Scientist: The target is a MarR family transcriptional regulator from Eubacteriales, with this sequence: MEQRERPKTMPGGMEENLTVVMMRVRRSVRTALREAVGDAGLTQNEIEVLLFLQRGTFDTARDISRVRGMPRSLVSKAVDQLVKRGFVEACQDKQDRRVVRLRLLPPAQAIVEKLVETRKEFFAQLCRDITREEAAAFYSMVEKMTKNLSEMKNLSERITEEEKEERL

The starting binder is: GPLTPEERLQLAAIALFTALAVYRESESEKELDKGLAKVVAEAEKIGREYGDPEYPKLVKEFVYLL

This is the structural model for those sequences.
Amino acid sequence: MEQRERPKTMPGGMEENLTVVMMRVRRSVRTALREAVGDAGLTQNEIEVLLFLQRGTFDTARDISRVRGMPRSLVSKAVDQLVKRGFVEACQDKQDRRVVRLRLLPPAQAIVEKLVETRKEFFAQLCRDITREEAAAFYSMVEKMTKNLSEMKNLSERITEEEKEERL
Amino acid sequence: GPLTPEERLQLAAIALFTALAVYRESESEKELDKGLAKVVAEAEKIGREYGDPEYPKLVKEFVYLL
Repeated sequence: MEQRERPKTMPGGMEENLTVVMMRVRRSVRTALREAVGDAGLTQNEIEVLLFLQRGTFDTARDISRVRGMPRSLVSKAVDQLVKRGFVEACQDKQDRRVVRLRLLPPAQAIVEKLVETRKEFFAQLCRDITREEAAAFYSMVEKMTKNLSEMKNLSERITEEEKEERL
Repeated sequence: GPLTPEERLQLAAIALFTALAVYRESESEKELDKGLAKVVAEAEKIGREYGDPEYPKLVKEFVYLL
């Protein structure tokens, strides 16, 4: 007797909105990362700085704050602790001495590799059974709505300009 | 006008699930990073359009977990 009808909904998806799922994903991946390196004594902010630097696209404290949305004071505190641990070094930029660049040091390699592996495993499991067609359909729907909104804005602007011309 | 806190969070959830779709479709880290950059760029455009700098910050917080 697997299909006992409920008076309200069929599956739980209608009972949880995207906002709730988003917050649960964020919380769960952060928990997984902390558990993976829990005995190293790293804070969540320190973990996120390490992962950001490992990605290698950007390498200043300002970039971390801008790209990750982390307050500059928290980035600075996390960086200072990682420098004290010997995991990160800070160097002045050759072109602009006011810019301080951050680099991962060899002692951080093992813990960063564990963090990367944990993150990859987490999102692989999260996306299990999601097909490429399902992902493509969601993306296509968002793109179409964005285009439709742009066309609605352009129509509104044309109507306004026509009204101004008629005032003559 | 500016987004309400609830509207901001709802739009960010859509952006997060768009980023997960990019993750699922991407076959390399390069493809993933390029697709995520587009999600962030769109969030920044929306933030400018609505005068809401907190929206792109929220999107960035979630997108770069990937």

All structures and binding outcomes here are predictions, untested by experiment.

The first mutant carries V22D and F62W. Binder V22 rests on target Y139, and F62 on target M22 and R26. What happens?

Colleague: It scores below the starting design, which remains our template, and has no reliable bound model. A charge against the target's aromatic ring or an oversized tryptophan could be responsible.

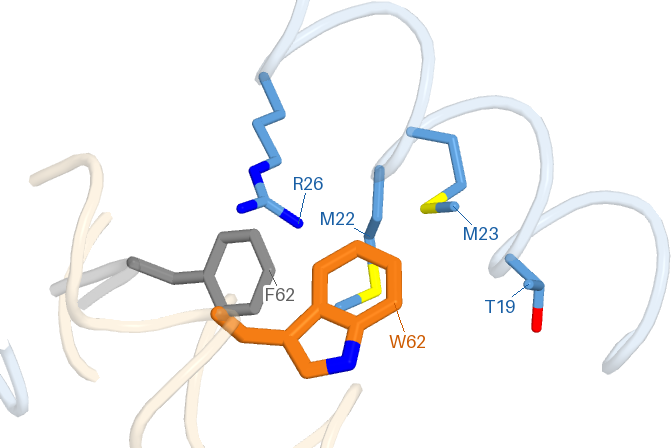
F62W beside target T19, M22, M23 and R26, with the old side chain gray, the new one orange and target residues blue. Each close-up shows one of several predicted models, with close polar atoms joined by dashes; the text follows the consensus of the predictions, so the two can differ.

Scientist: What about K60W with E61S? K60 touches target V67 and hydrogen-bonds to the R66 backbone; E61 forms a salt bridge with target R26 and a backbone hydrogen bond with R68.

Colleague: Computed binding is about unchanged, so the template stays. W60 retains the V67 contact, while S61 only grazes the arginines. The lost polar links seem dispensable, though a new hydrogen bond from binder Y23 to the target's A124 backbone may compensate.

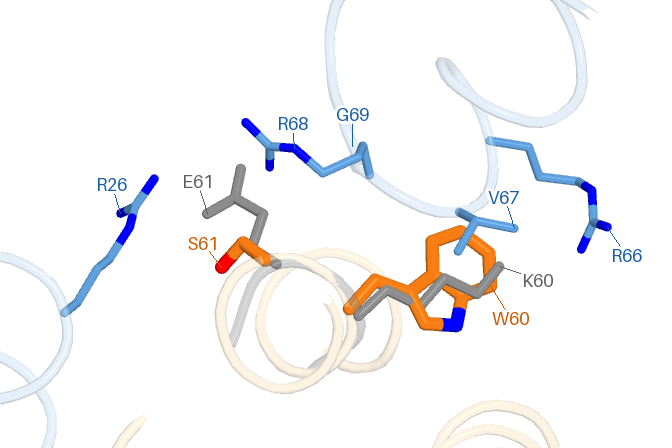
K60W and E61S near target R26 and R66 through G69.

Scientist: And Q10A with E61V? Q10 just brushes target T19, and E61 pairs with target R26.

Colleague: Predicted affinity is lower, and the binder's placement is uncertain. Since the serine mutant tolerates losing that salt bridge, valine's poor fit in helices is a possible cause, but Q10A could contribute.

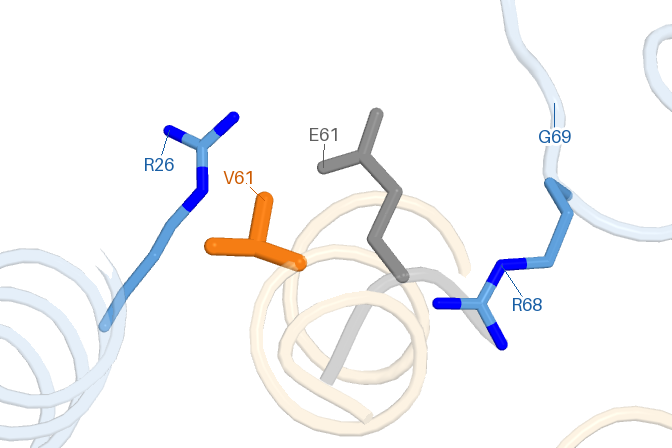
E61V with target R26, R68 and G69.

Scientist: Next come L16P and F17N, in the first helix. Both original residues touch target M22, and F17 also meets target L18, V21 and F138.

Colleague: This mutant underperforms badly in silico, with no convincing complex. Proline probably disrupts the helix, while polar asparagine is ill suited to that hydrophobic patch.

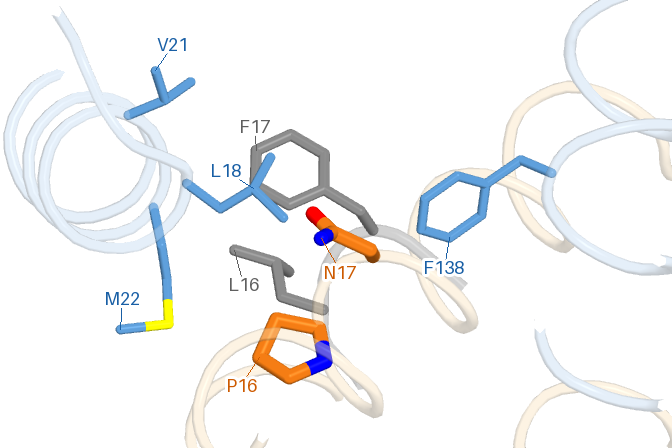
L16P and F17N laid onto the template's pose, with target L18, V21, M22 and F138.

Scientist: How about K60R and L65G? K60 contacts target R66 and V67, while L65 lies against target R26 and V29.

Colleague: Computed binding goes down, and no dependable arrangement emerges. I suspect glycine, which removes a packing side chain and loosens helices, though the mutations aren't separated.

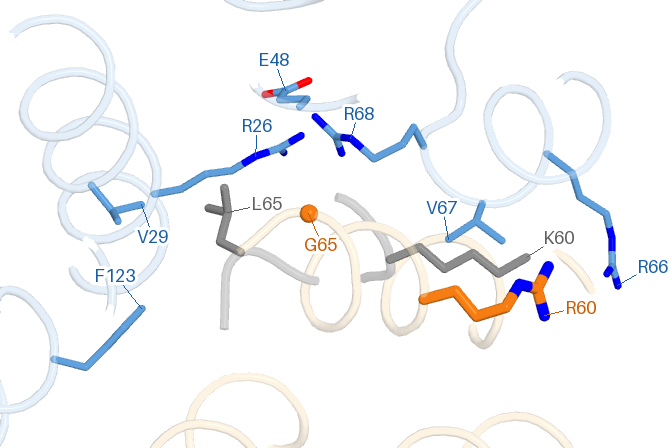
K60R and L65G among target residues including R26, V29, R66 and V67.

Scientist: What does D33S do alone? In the second helix, D33 forms a salt bridge with target R55.

Colleague: Predicted affinity holds roughly level, and the template keeps D33. Serine makes no lasting target contact, while binder E27 gains packing against target R132. The R55 bridge appears to contribute little.

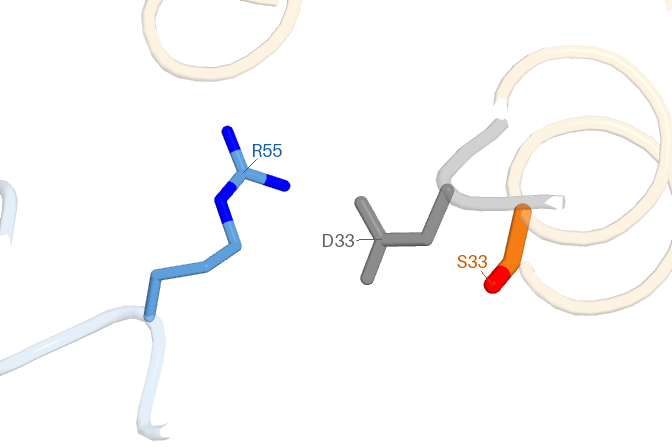
D33S beside target R55.

Scientist: And F62Y, where the third helix meets target M22 and R26?

Colleague: It outperforms the template in silico and replaces it. Tyrosine keeps both contacts; elsewhere, binder L9 reaches target M23, and binder Q10 and A13 settle against target T19. A ring with a polar tip may suit a site shared by methionine and arginine.

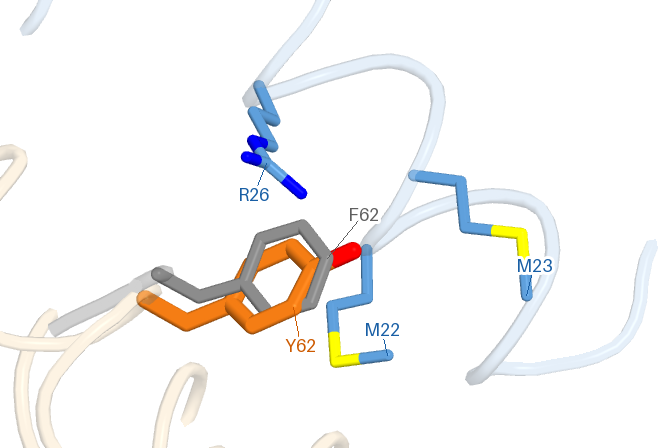
F62Y with target M22, M23 and R26.

Scientist: On that template, what of L65Y and L66A? L65 touches target R26 and V29, and the terminal L66 touches target F123.

Colleague: They are expected to reduce affinity sharply, and the model gives no trustworthy placement. Tyrosine may crowd its site, while alanine may be too short to reach F123.

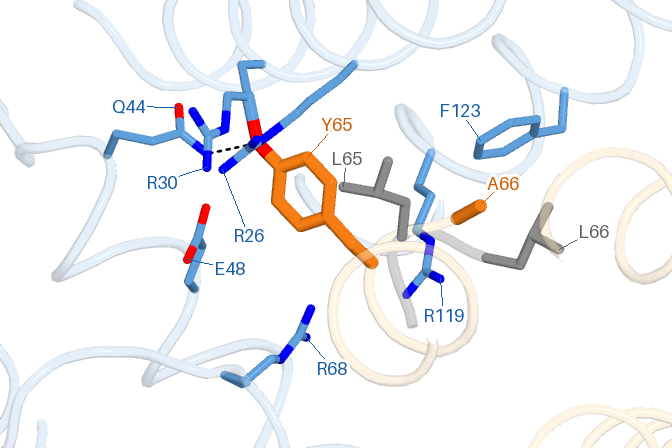
L65Y and L66A near target residues including R26, R30, R119 and F123.

Scientist: Suppose we combine F17Y, in the patch around target L18 and F138, with L66Y, beside target F123?

Colleague: That scores far below the template. Y17 hydrogen-bonds to the backbone of target L18 and M22, and the Y66 backbone bonds to target R55 and R119, but binder L20 trades target F123 for C127. Burying a hydroxyl at position 17 may cost more than the bonds repay, although L66Y could share the blame.

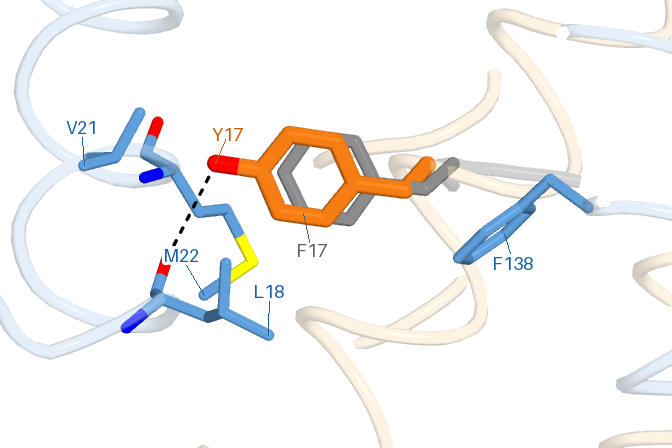
F17Y amid target L18, V21, M22 and F138.

Scientist: What about F17N with R24F? F17 fills that same patch. R24 hydrogen-bonds to the target's I130 backbone and lies along I130, T131, A135 and the similarly charged R132.

Colleague: Predicted affinity is much lower, with no well-defined complex. Losing the ring at position 17 is a plausible cause, so this says little about position 24.

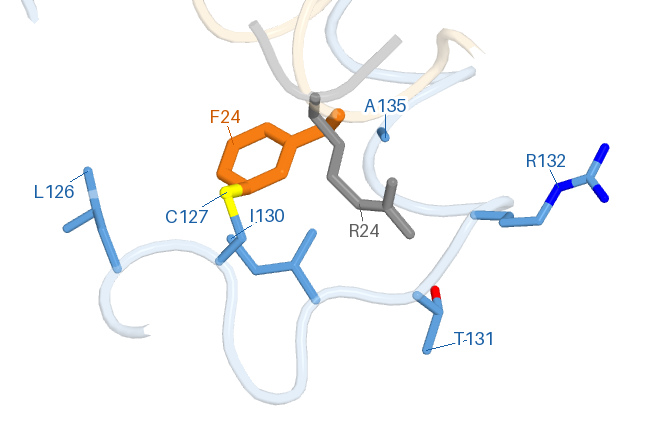
R24F beside target L126, C127, I130, T131, R132 and A135.

Scientist: Then A21P with the reversal Y62F? A21 sits against target A135, and Y62 against target M22 and R26.

Colleague: Computed binding goes down steeply. P21 hardly reaches A135, and F62 now touches target M23 and R26. Binder A13 loses target L18, and binder F17 loses target V21, suggesting that proline distorts the first helix on top of the cost of reverting Y62.

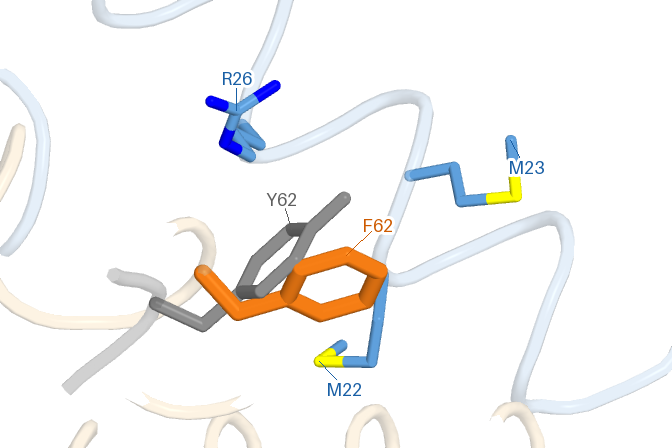
Y62F with target M22, M23 and R26.

Scientist: How do I14K and F17W fare? I14 touches target V142, near the patch holding binder F17.

Colleague: The mutant scores well below the template, a large drop, and its binding geometry is unresolved. Lysine brings charge to a nonpolar contact, and tryptophan may overfill the patch; either could hurt.

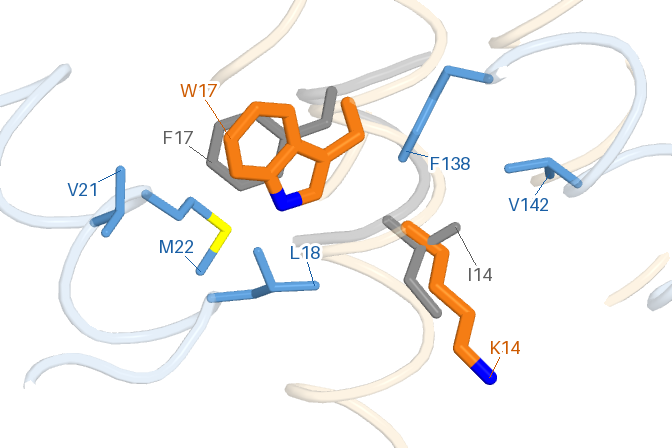
I14K and F17W laid onto the template's pose, with target L18, V21, M22, F138 and V142.

Scientist: And R24V with E27D? R24 lies along target I130 through R132 and A135, while E27, in a loop, forms a salt bridge with R132.

Colleague: Predicted affinity is higher, and both mutations enter the template. V24 nestles against target C127, I130, R132 and A135, and D27 keeps the bridge. Removing a positive charge beside R132 plausibly outweighs the lost hydrogen bond, though the shorter acid may also help.

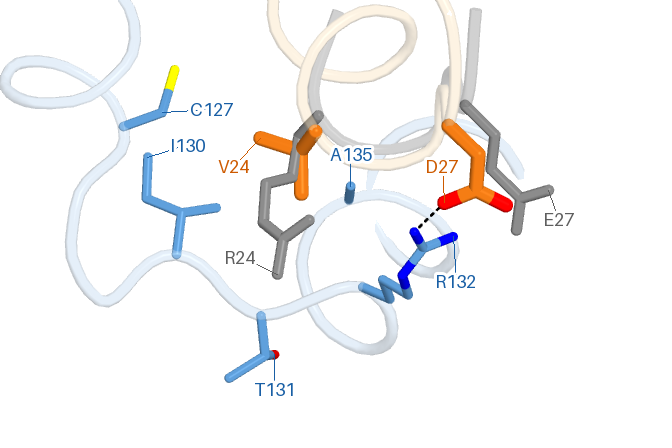
R24V and E27D with target C127, I130, T131, R132 and A135.

Scientist: What about L16V and L20F? L16 contacts target M22, and L20 contacts target F123 and L126.

Colleague: The pair underperforms in silico. V16 keeps M22, but F20 leaves F123 to touch target V25 and L126, and binder V24 and E25 lose some packing. The larger ring may shift the helix, or valine may support it less well.

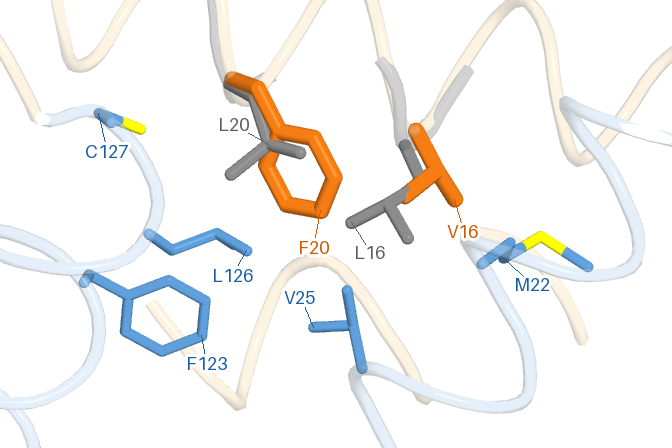
L16V and L20F near target M22, V25, F123, L126 and C127.

Scientist: And F17H with Y62F? In this template, F17 touches target L18, V21 and F138, and Y62 touches target M22 and R26.

Colleague: These are expected to reduce affinity greatly. H17 keeps the same neighbors, so its contacts don't explain the drop, though its polarity might. F62 loses M22, and that reversal probably contributes.

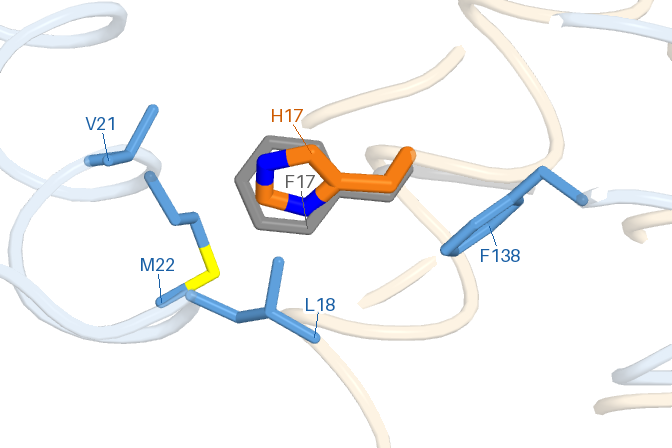
F17H amid target L18, V21, M22 and F138.

Scientist: What happens with L16F and Y23W? L16 rests on target M22; Y23 touches target F123 and C127 and hydrogen-bonds to the A124 backbone.

Colleague: Computed binding goes up, and both are kept. F16 spans target M22 and V25, while W23 covers F123, A124 and C127 without the hydrogen bond. Binder Y62 also gains target M23, and the L66 backbone bonds to target R119. Broader hydrophobic coverage is a likely reason, though neither mutation can be credited alone.

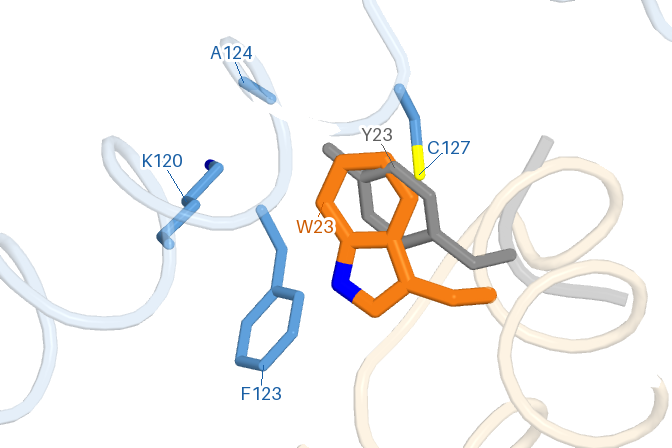
Y23W beside target K120, F123, A124 and C127.

Scientist: Which design comes out best overall?

Colleague: The one carrying L16F, Y23W, R24V, E27D and F62Y. It scores far above the start, with a confidently predicted interface: GPLTPEERLQLAAIAFFTALAVWVESDSEKELDKGLAKVVAEAEKIGREYGDPEYPKLVKEYVYLL

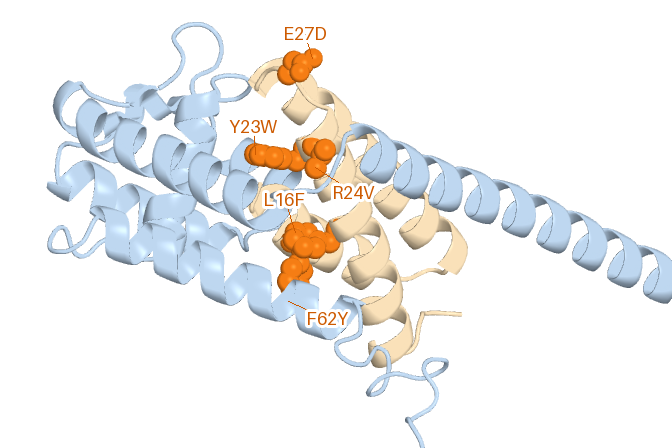
The final complex, with the target pale blue, the binder pale orange and side chains that differ from the start as orange spheres.

Scientist: So what does this target want from a binder?

Colleague: The predictions favor a largely hydrophobic face on the first helix. That means phenylalanine at 17 against target L18, V21 and F138, leucine at 20 against target F123 and L126, and nonpolar residues at 14, 21 and 22. Large aromatics at 16 and 23 are favored together, as are valine at 24 and aspartate at 27 beside target R132. Toward the binder's end, they favor tyrosine at 62 against target M22, M23 and R26, with leucines at 65 and 66. The salt bridges from binder 33 and 61 appear less important.

They argue against proline in the first helix, charges at its nonpolar contacts, and polar or bulkier replacements for F17, although each of those warnings rests on paired mutations.